Side-chain changes in a minibinder against a winged helix-turn-helix transcriptional regulator

The binder covered a mostly helical surface of its target, a winged helix-turn-helix transcriptional regulator. Helices from both ends and the middle of the target chain came together there with short stretches of loop, presenting aliphatic and aromatic side chains among polar and charged ones, many of them basic.

Target sequence: MLDVFITSRVRRKIVVVYAKYPDFKTHVRGLAKLIKEDPGNIQRELRRLEKAGFLVSEKRGNTKVFSTNKSFPIFKELQAIVIKSQQLSNNRQRNSRNSGGEMISH

The starting design, a helical minibinder of 93 residues: SEEEKLKKEVLKYMKKLTKIIDEFYAAGKGSPDLSDLLLLVVAPPEDSEELEEEMEFLFKDVEDEEEKKLVKKFKKLMKKYAKKIKKKIKAAQ

In silico complex, binder last:
Amino acid sequence: MLDVFITSRVRRKIVVVYAKYPDFKTHVRGLAKLIKEDPGNIQRELRRLEKAGFLVSEKRGNTKVFSTNKSFPIFKELQAIVIKSQQLSNNRQRNSRNSGGEMISH
Amino acid sequence: SEEEKLKKEVLKYMKKLTKIIDEFYAAGKGSPDLSDLLLLVVAPPEDSEELEEEMEFLFKDVEDEEEKKLVKKFKKLMKKYAKKIKKKIKAAQ
Repeated sequence: MLDVFITSRVRRKIVVVYAKYPDFKTHVRGLAKLIKEDPGNIQRELRRLEKAGFLVSEKRGNTKVFSTNKSFPIFKELQAIVIKSQQLSNNRQRNSRNSGGEMISH
Repeated sequence: SEEEKLKKEVLKYMKKLTKIIDEFYAAGKGSPDLSDLLLLVVAPPEDSEELEEEMEFLFKDVEDEEEKKLVKKFKKLMKKYAKKIKKKIKAAQ
């Protein structure tokens, strides 16, 4: 049951990093330390994002290094959605702090 | 071109989905988590059963009848969108 929640959380964290920093390159363990997630869950999600075309990988010895596919057909549109999602998350925190958030206009 | 048509369709569905998310925001009920919905649009699961499970989880606390209409609309569009994204990625490879 909670596996779906963990998968969604891990995938979203990965997408945020690679959309915001398209030149970023790392292997599974480096990413696990950066976003504080289990390396096994990260490896599964990186493979899924590579299969979907959002990420590309290259081998360096026995290690895979993943980076953003800047040629992904809707990359700029996806990047804009990531930025909007972060803005909505920040606004929710501000609304909770202000206690009058339900009265904020549209 | 066929690639340009598919990109246009994907972007059309993206716009419709984000408009529904804005409608959830305007309703102000505090559920579902809007940032999670936007990120679902960015990176949908490839598998349709997994997509359905994820949507059931994200909407599990929605009880308002008007919001349930938005949930139905979002789910229908999201399934079509996920198929279009998969098609476009496959064509690009």

All structures and binding outcomes here were predicted by computer rather than measured. Each variant made one change to the running best, which at first was the starting design, and was compared with it.

1. S35A, in the binder's second helix, underperformed the starting design in silico. The change removed a hydroxyl group and left a small nonpolar side chain. Neither design could be placed reliably on the target, so the result could not be traced to a lost contact.

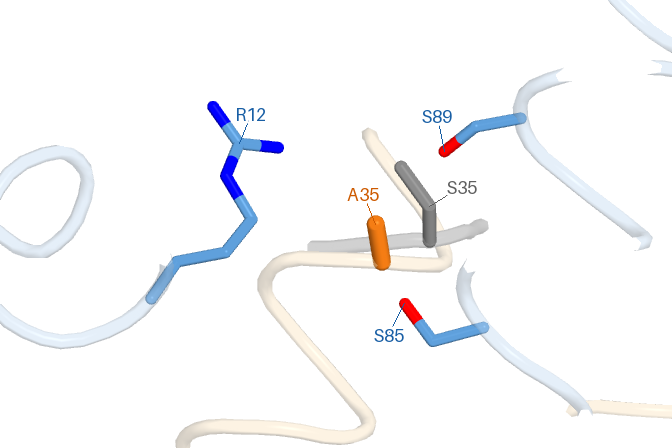
S35A with target residues R12, S85 and S89, showing the old side chain in gray, the new one in orange and the target's residues in blue. These views use one predicted model apiece and draw its polar contacts as dashes; a bond that most other predictions lack is treated as absent in the text.

2. With E54R, in the third helix, the binder was predicted to bind more weakly. A negative side chain became a longer, positive one. Added positive charge may have suited this basic surface poorly, but the binding mode was uncertain both before and after.

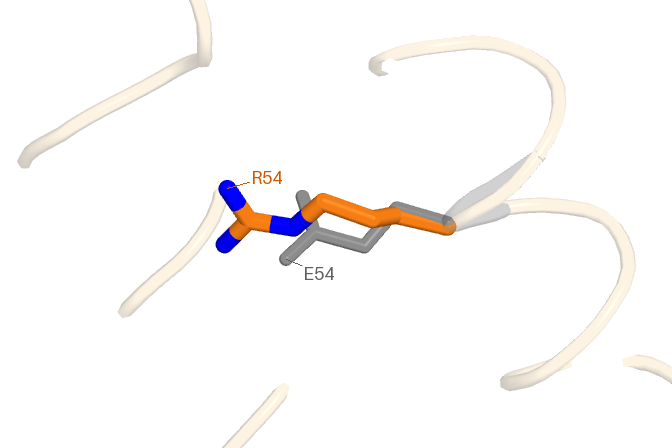
E54R, with the earlier binder superimposed on the new pose and no target residue near enough to draw.

3. Y25I, in the first helix, also underperformed in silico. It exchanged a broad aromatic ring and its hydroxyl for a shorter, branched side chain. Without a dependable complex for either design, the cause remained open.

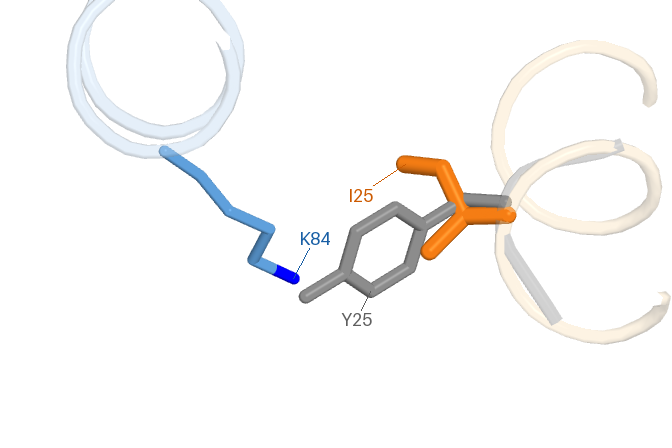
Y25I with target K84, the earlier binder overlaid on the new pose.

4. The V42Y variant, altered in the second helix, was predicted to bind more weakly than the start. Tyrosine added considerable bulk and a polar tip, and the binder still had no well-defined position on the target.

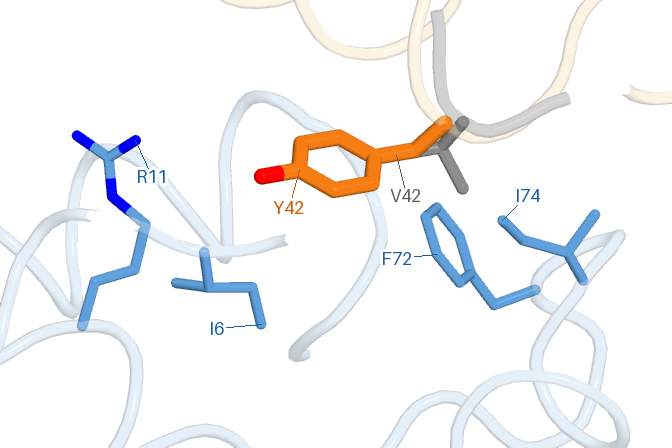
V42Y with target I6, R11, F72 and I74, the earlier binder overlaid on the new pose.

5. K7I, early in the first helix, underperformed in silico. A flexible, charged side chain gave way to a stiffer hydrophobic one. Extra hydrophobic surface generally pays only when it is buried against a partner, and neither model was certain enough to show whether it was.

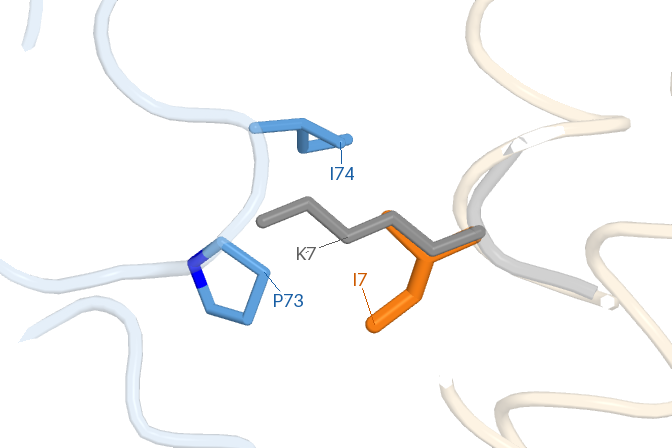
K7I with target P73 and I74, the earlier binder overlaid on the new pose.

6. Weaker binding was predicted for M14R, further along the first helix. Arginine is long and flexible like methionine, but its charge is costly to bury. No trustworthy contacts were available to test that explanation.

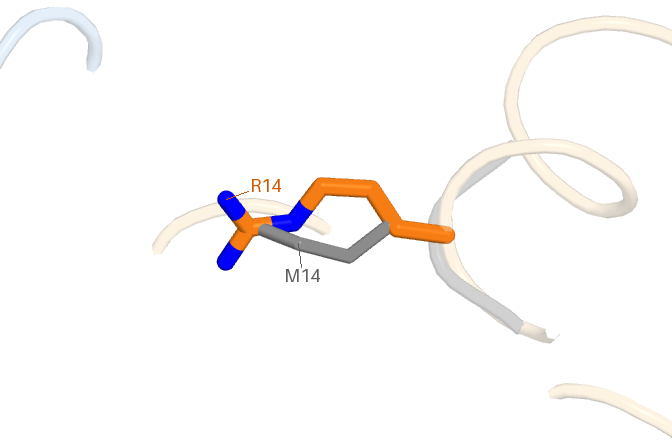
M14R, with the earlier binder superimposed on the new pose and no target residue within drawing range.

7. M14W, at the same position, likewise underperformed the start in silico. Tryptophan kept the site hydrophobic but made it wide and rigid, and the docking stayed unresolved. Taken together, the two replacements suggested that the position preferred a slimmer, uncharged side chain.

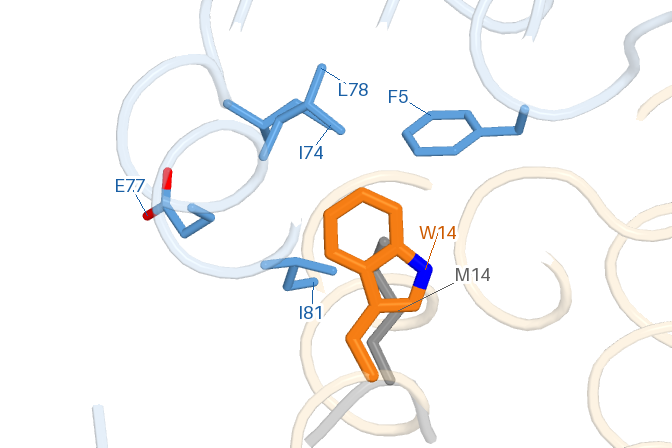
M14W with target F5, I74, E77, L78 and I81, the earlier binder overlaid on the new pose.

8. The binder carrying L38K, in the second helix, was predicted to bind more weakly. Lysine put a positive charge where leucine had offered only hydrocarbon. The loss of nonpolar surface may have mattered, although neither design gave an arrangement firm enough to check.

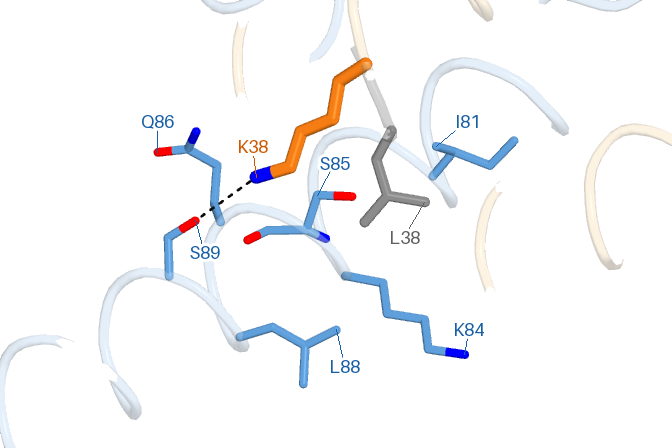
L38K among target residues including I81, K84, S85 and L88.

9. L34D, at the beginning of the second helix, underperformed in silico. A hydrophobic side chain became a short acidic one, and again the placement was too uncertain for contacts to explain the result. The starting design remained the running best.

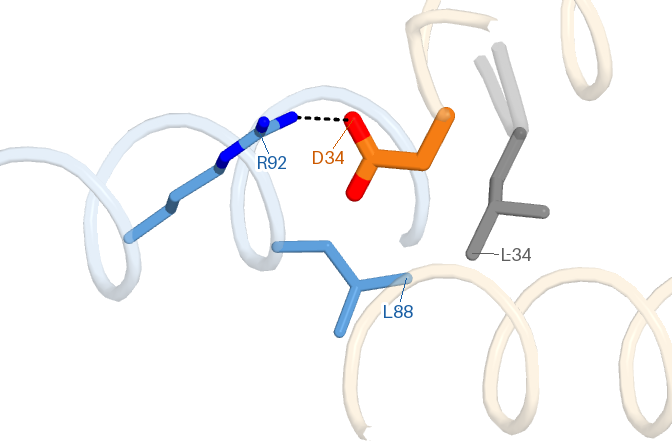
L34D with target L88 and R92.

10. V42A, in the second helix, outperformed the start in silico by a wide margin and became the running best. The binder now took up a well-defined position, with its A42 resting against target I81. Valine branches close to the backbone, whereas alanine presents only a methyl group and also favors a helix. The likely reading was that the two proteins needed to approach closely here, and that valine, like the larger tyrosine, had held them apart.

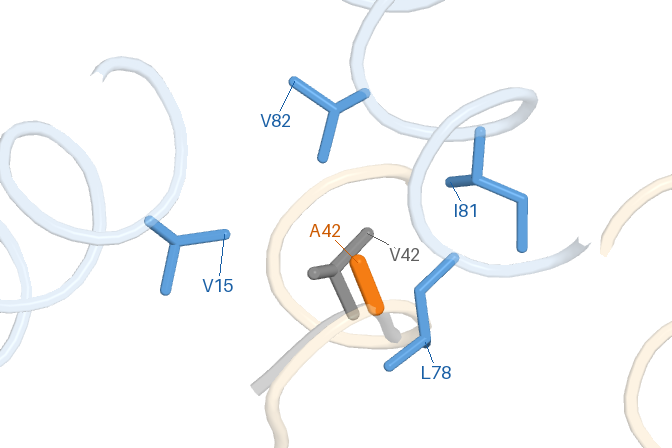
V42A with target V15, L78, I81 and V82.

11. Adding K88F, in the fourth helix, gave a design predicted to bind more tightly. Lysine had lain against target P73, while phenylalanine covered both P73 and I74, so the ring probably made a better partner for this nonpolar loop. Nearby, binder K7 came into contact with target I74 as binder V10 eased away from it. The change was carried forward with V42A.

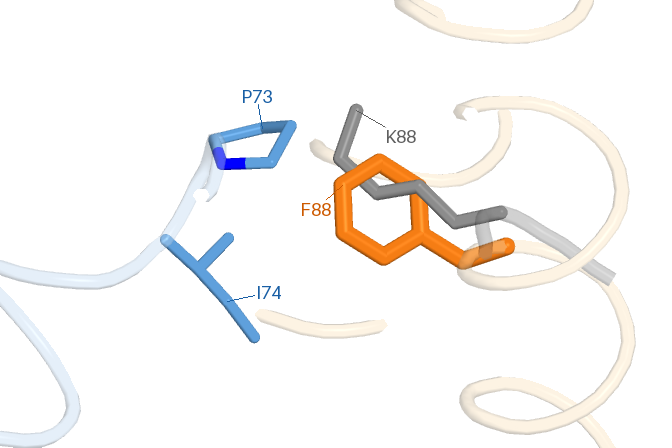
K88F beside target P73 and I74.

12. V10E, in the first helix, underperformed the running best badly in silico. The binder's valine had only grazed target I74, yet with glutamate the whole binder lost its reliable placement. So light a contact hardly explained so large an effect. The charge may have been unwelcome beside the hydrophobic loop, or it may have disturbed the packing of the binder's own helices.

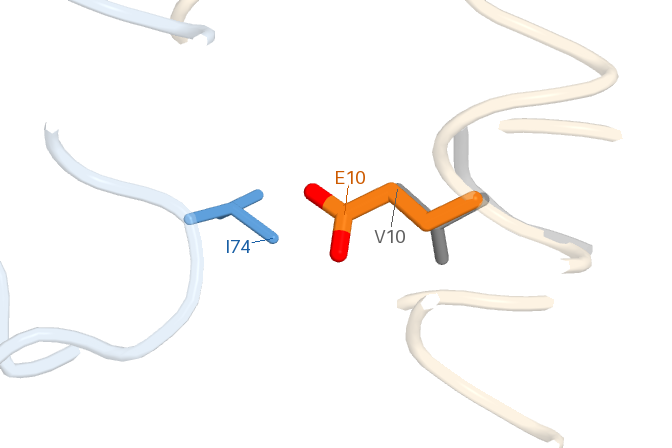
V10E with target I74, the variant superimposed on the earlier design's pose.

13. A42L, back in the second helix, was predicted to bind far more weakly. Alanine had fitted against target I81, but leucine left the complex without a settled arrangement. Because leucine forms helices readily, size looked a better explanation than helix preference: valine, tyrosine and leucine all exceeded alanine in bulk, and none gave a dependable complex.

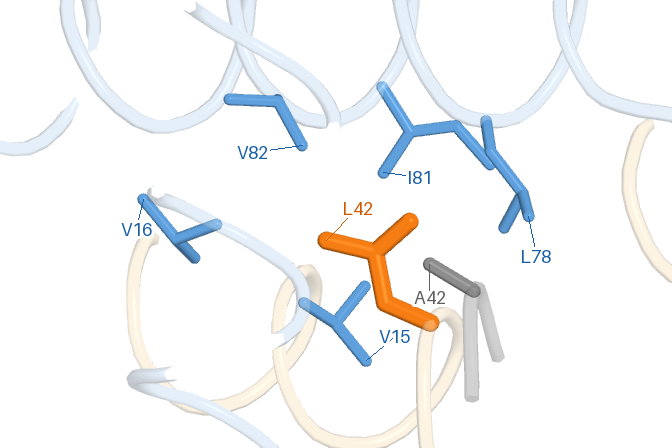
A42L with target V15, V16, L78, I81 and V82.

14. P45D, in the loop after the second helix, underperformed in silico. Proline had leaned on target R11, and aspartate formed a salt bridge with it instead, while binder T18 lost its contact with target I81. An exposed ion pair often yields little because water competes for both partners. Here it may not have repaid the lost packing and the stiffness that proline gave the loop.

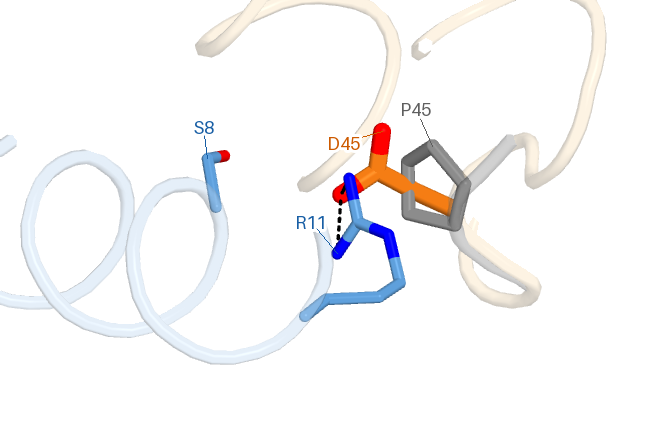
P45D with target S8 and R11.

15. The A42S variant was predicted to bind more weakly than the running best. Serine was small enough to preserve the docking and, like alanine, sat against target I81, although a salt bridge elsewhere, between binder D33 and target R92, disappeared. A hydroxyl was probably a poorer neighbor for isoleucine than a plain methyl group. The position thus appeared to need a side chain that was nonpolar as well as small.

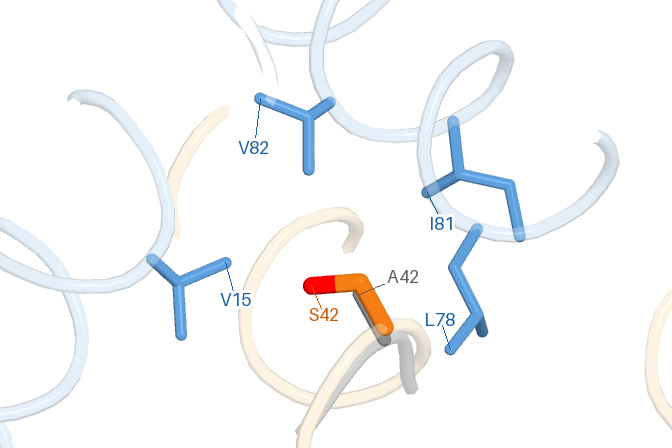
A42S with target V15, L78, I81 and V82.

16. E3V, near the start of the first helix, left predicted binding essentially unchanged. Glutamate had merely brushed target P73, and valine made no consistent contact with the target. With little at stake for either side chain, the position seemed peripheral, and the running best kept its glutamate.

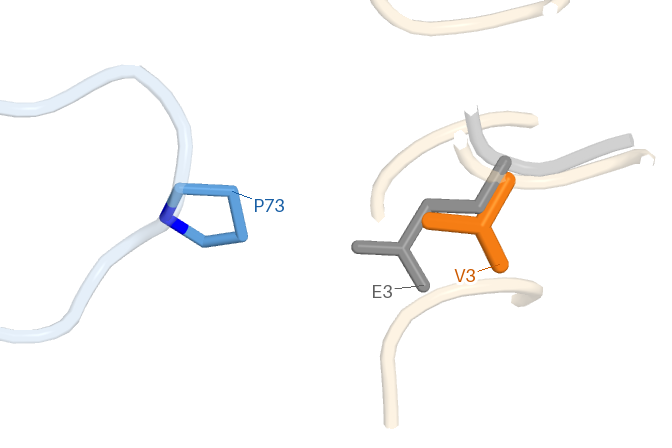
E3V with target P73.

17. A43W, in the loop just after the second helix, outperformed the running best in silico. Alanine had touched target V15 and made a backbone hydrogen bond to target R11. Tryptophan kept both interactions, lay against R11, and reached target L49, A52, F54, F72 and L78. Filling this hydrophobic pocket with a large, flat ring apparently outweighed the loss of binder P45's packing against target R11 and of binder E50's salt bridge to target R48. The change joined V42A and K88F in the running best.

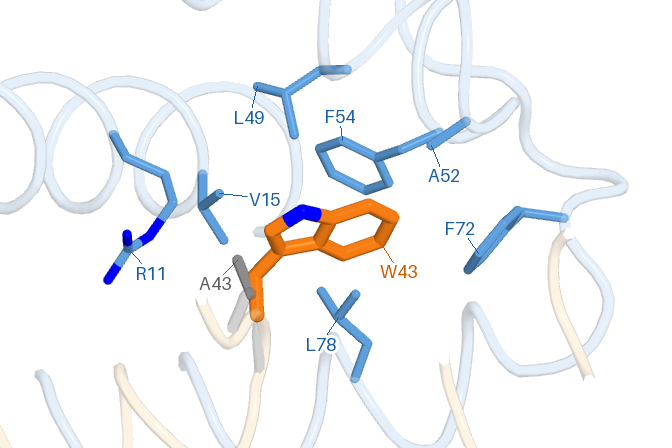
A43W with target R11, V15, L49, A52, F54, F72 and L78.

18. E54Q, in the third helix, performed about as well as the running best in silico. Glutamate had formed a hydrogen bond to target S8 and a salt bridge with target R11. Glutamine kept the hydrogen bond and packed against target F5 and S8, but gave up the salt bridge. Binder E50 paired with R11 in its place, while binder W43 lost its backbone hydrogen bond to that arginine. The gains and losses seemed to cancel, and the change was not kept.

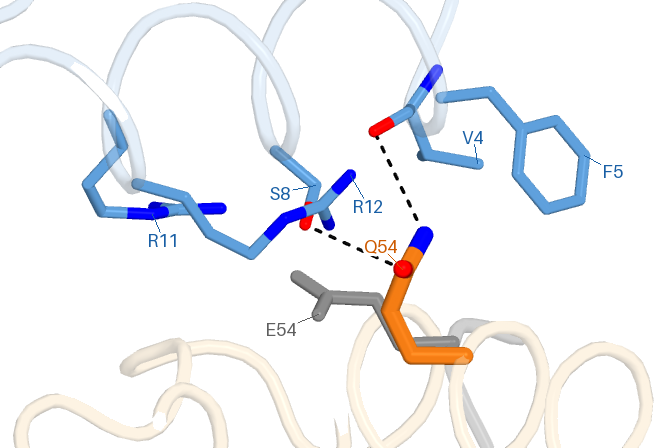
E54Q with target V4, F5, S8, R11 and R12.

The best design overall combined V42A, A43W and K88F. It had a confidently modelled interface and was predicted to bind far more tightly than the start.

Final sequence: SEEEKLKKEVLKYMKKLTKIIDEFYAAGKGSPDLSDLLLLVAWPPEDSEELEEEMEFLFKDVEDEEEKKLVKKFKKLMKKYAKKIKKFIKAAQ

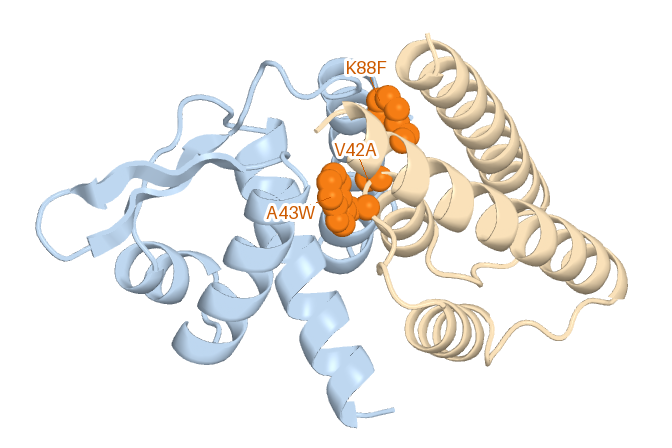
The whole final complex, with the target in pale blue, the binder in pale orange and the side chains that differ from the start as orange spheres.

For this target, the predictions favored above all a close fit against the helix bearing I81. Binder M14, T18, L38 and A42 gathered around that residue, while binder L39 reached target R12, V16, V82 and S85. Binder position 42 did best with a very small, nonpolar side chain, yet its neighbor at 43 did better with a large aromatic one that entered the pocket lined by target V15, L49, A52, F54, F72 and L78. Another aromatic ring, at binder position 88, suited the target's P73 and I74 loop.

Around this hydrophobic center, acidic binder residues met basic target residues in the final model: D22 with K84, D33 with R92, D36 with R12 and E54 with R11. Of these, only position 54 was varied, and it accepted glutamine, which kept the hydrogen bond to target S8. Binder S35 donated a hydrogen bond to the backbone of target S85, binder K7 did the same for target P73, and binder Y25 lay against target L88.

The predictions weighed most heavily against bulk at binder position 42 and glutamate at 10, and more moderately against serine at 42 and aspartate in place of proline at 45. They also disfavored arginine at 54 and the replacements tried at 7, 14, 25, 34, 35 and 38, although those comparisons rested on uncertain complexes. Overall, they favored nonpolar side chains sized to the space available: small where the helices met, and aromatic where the target offered a pocket or a hydrophobic loop.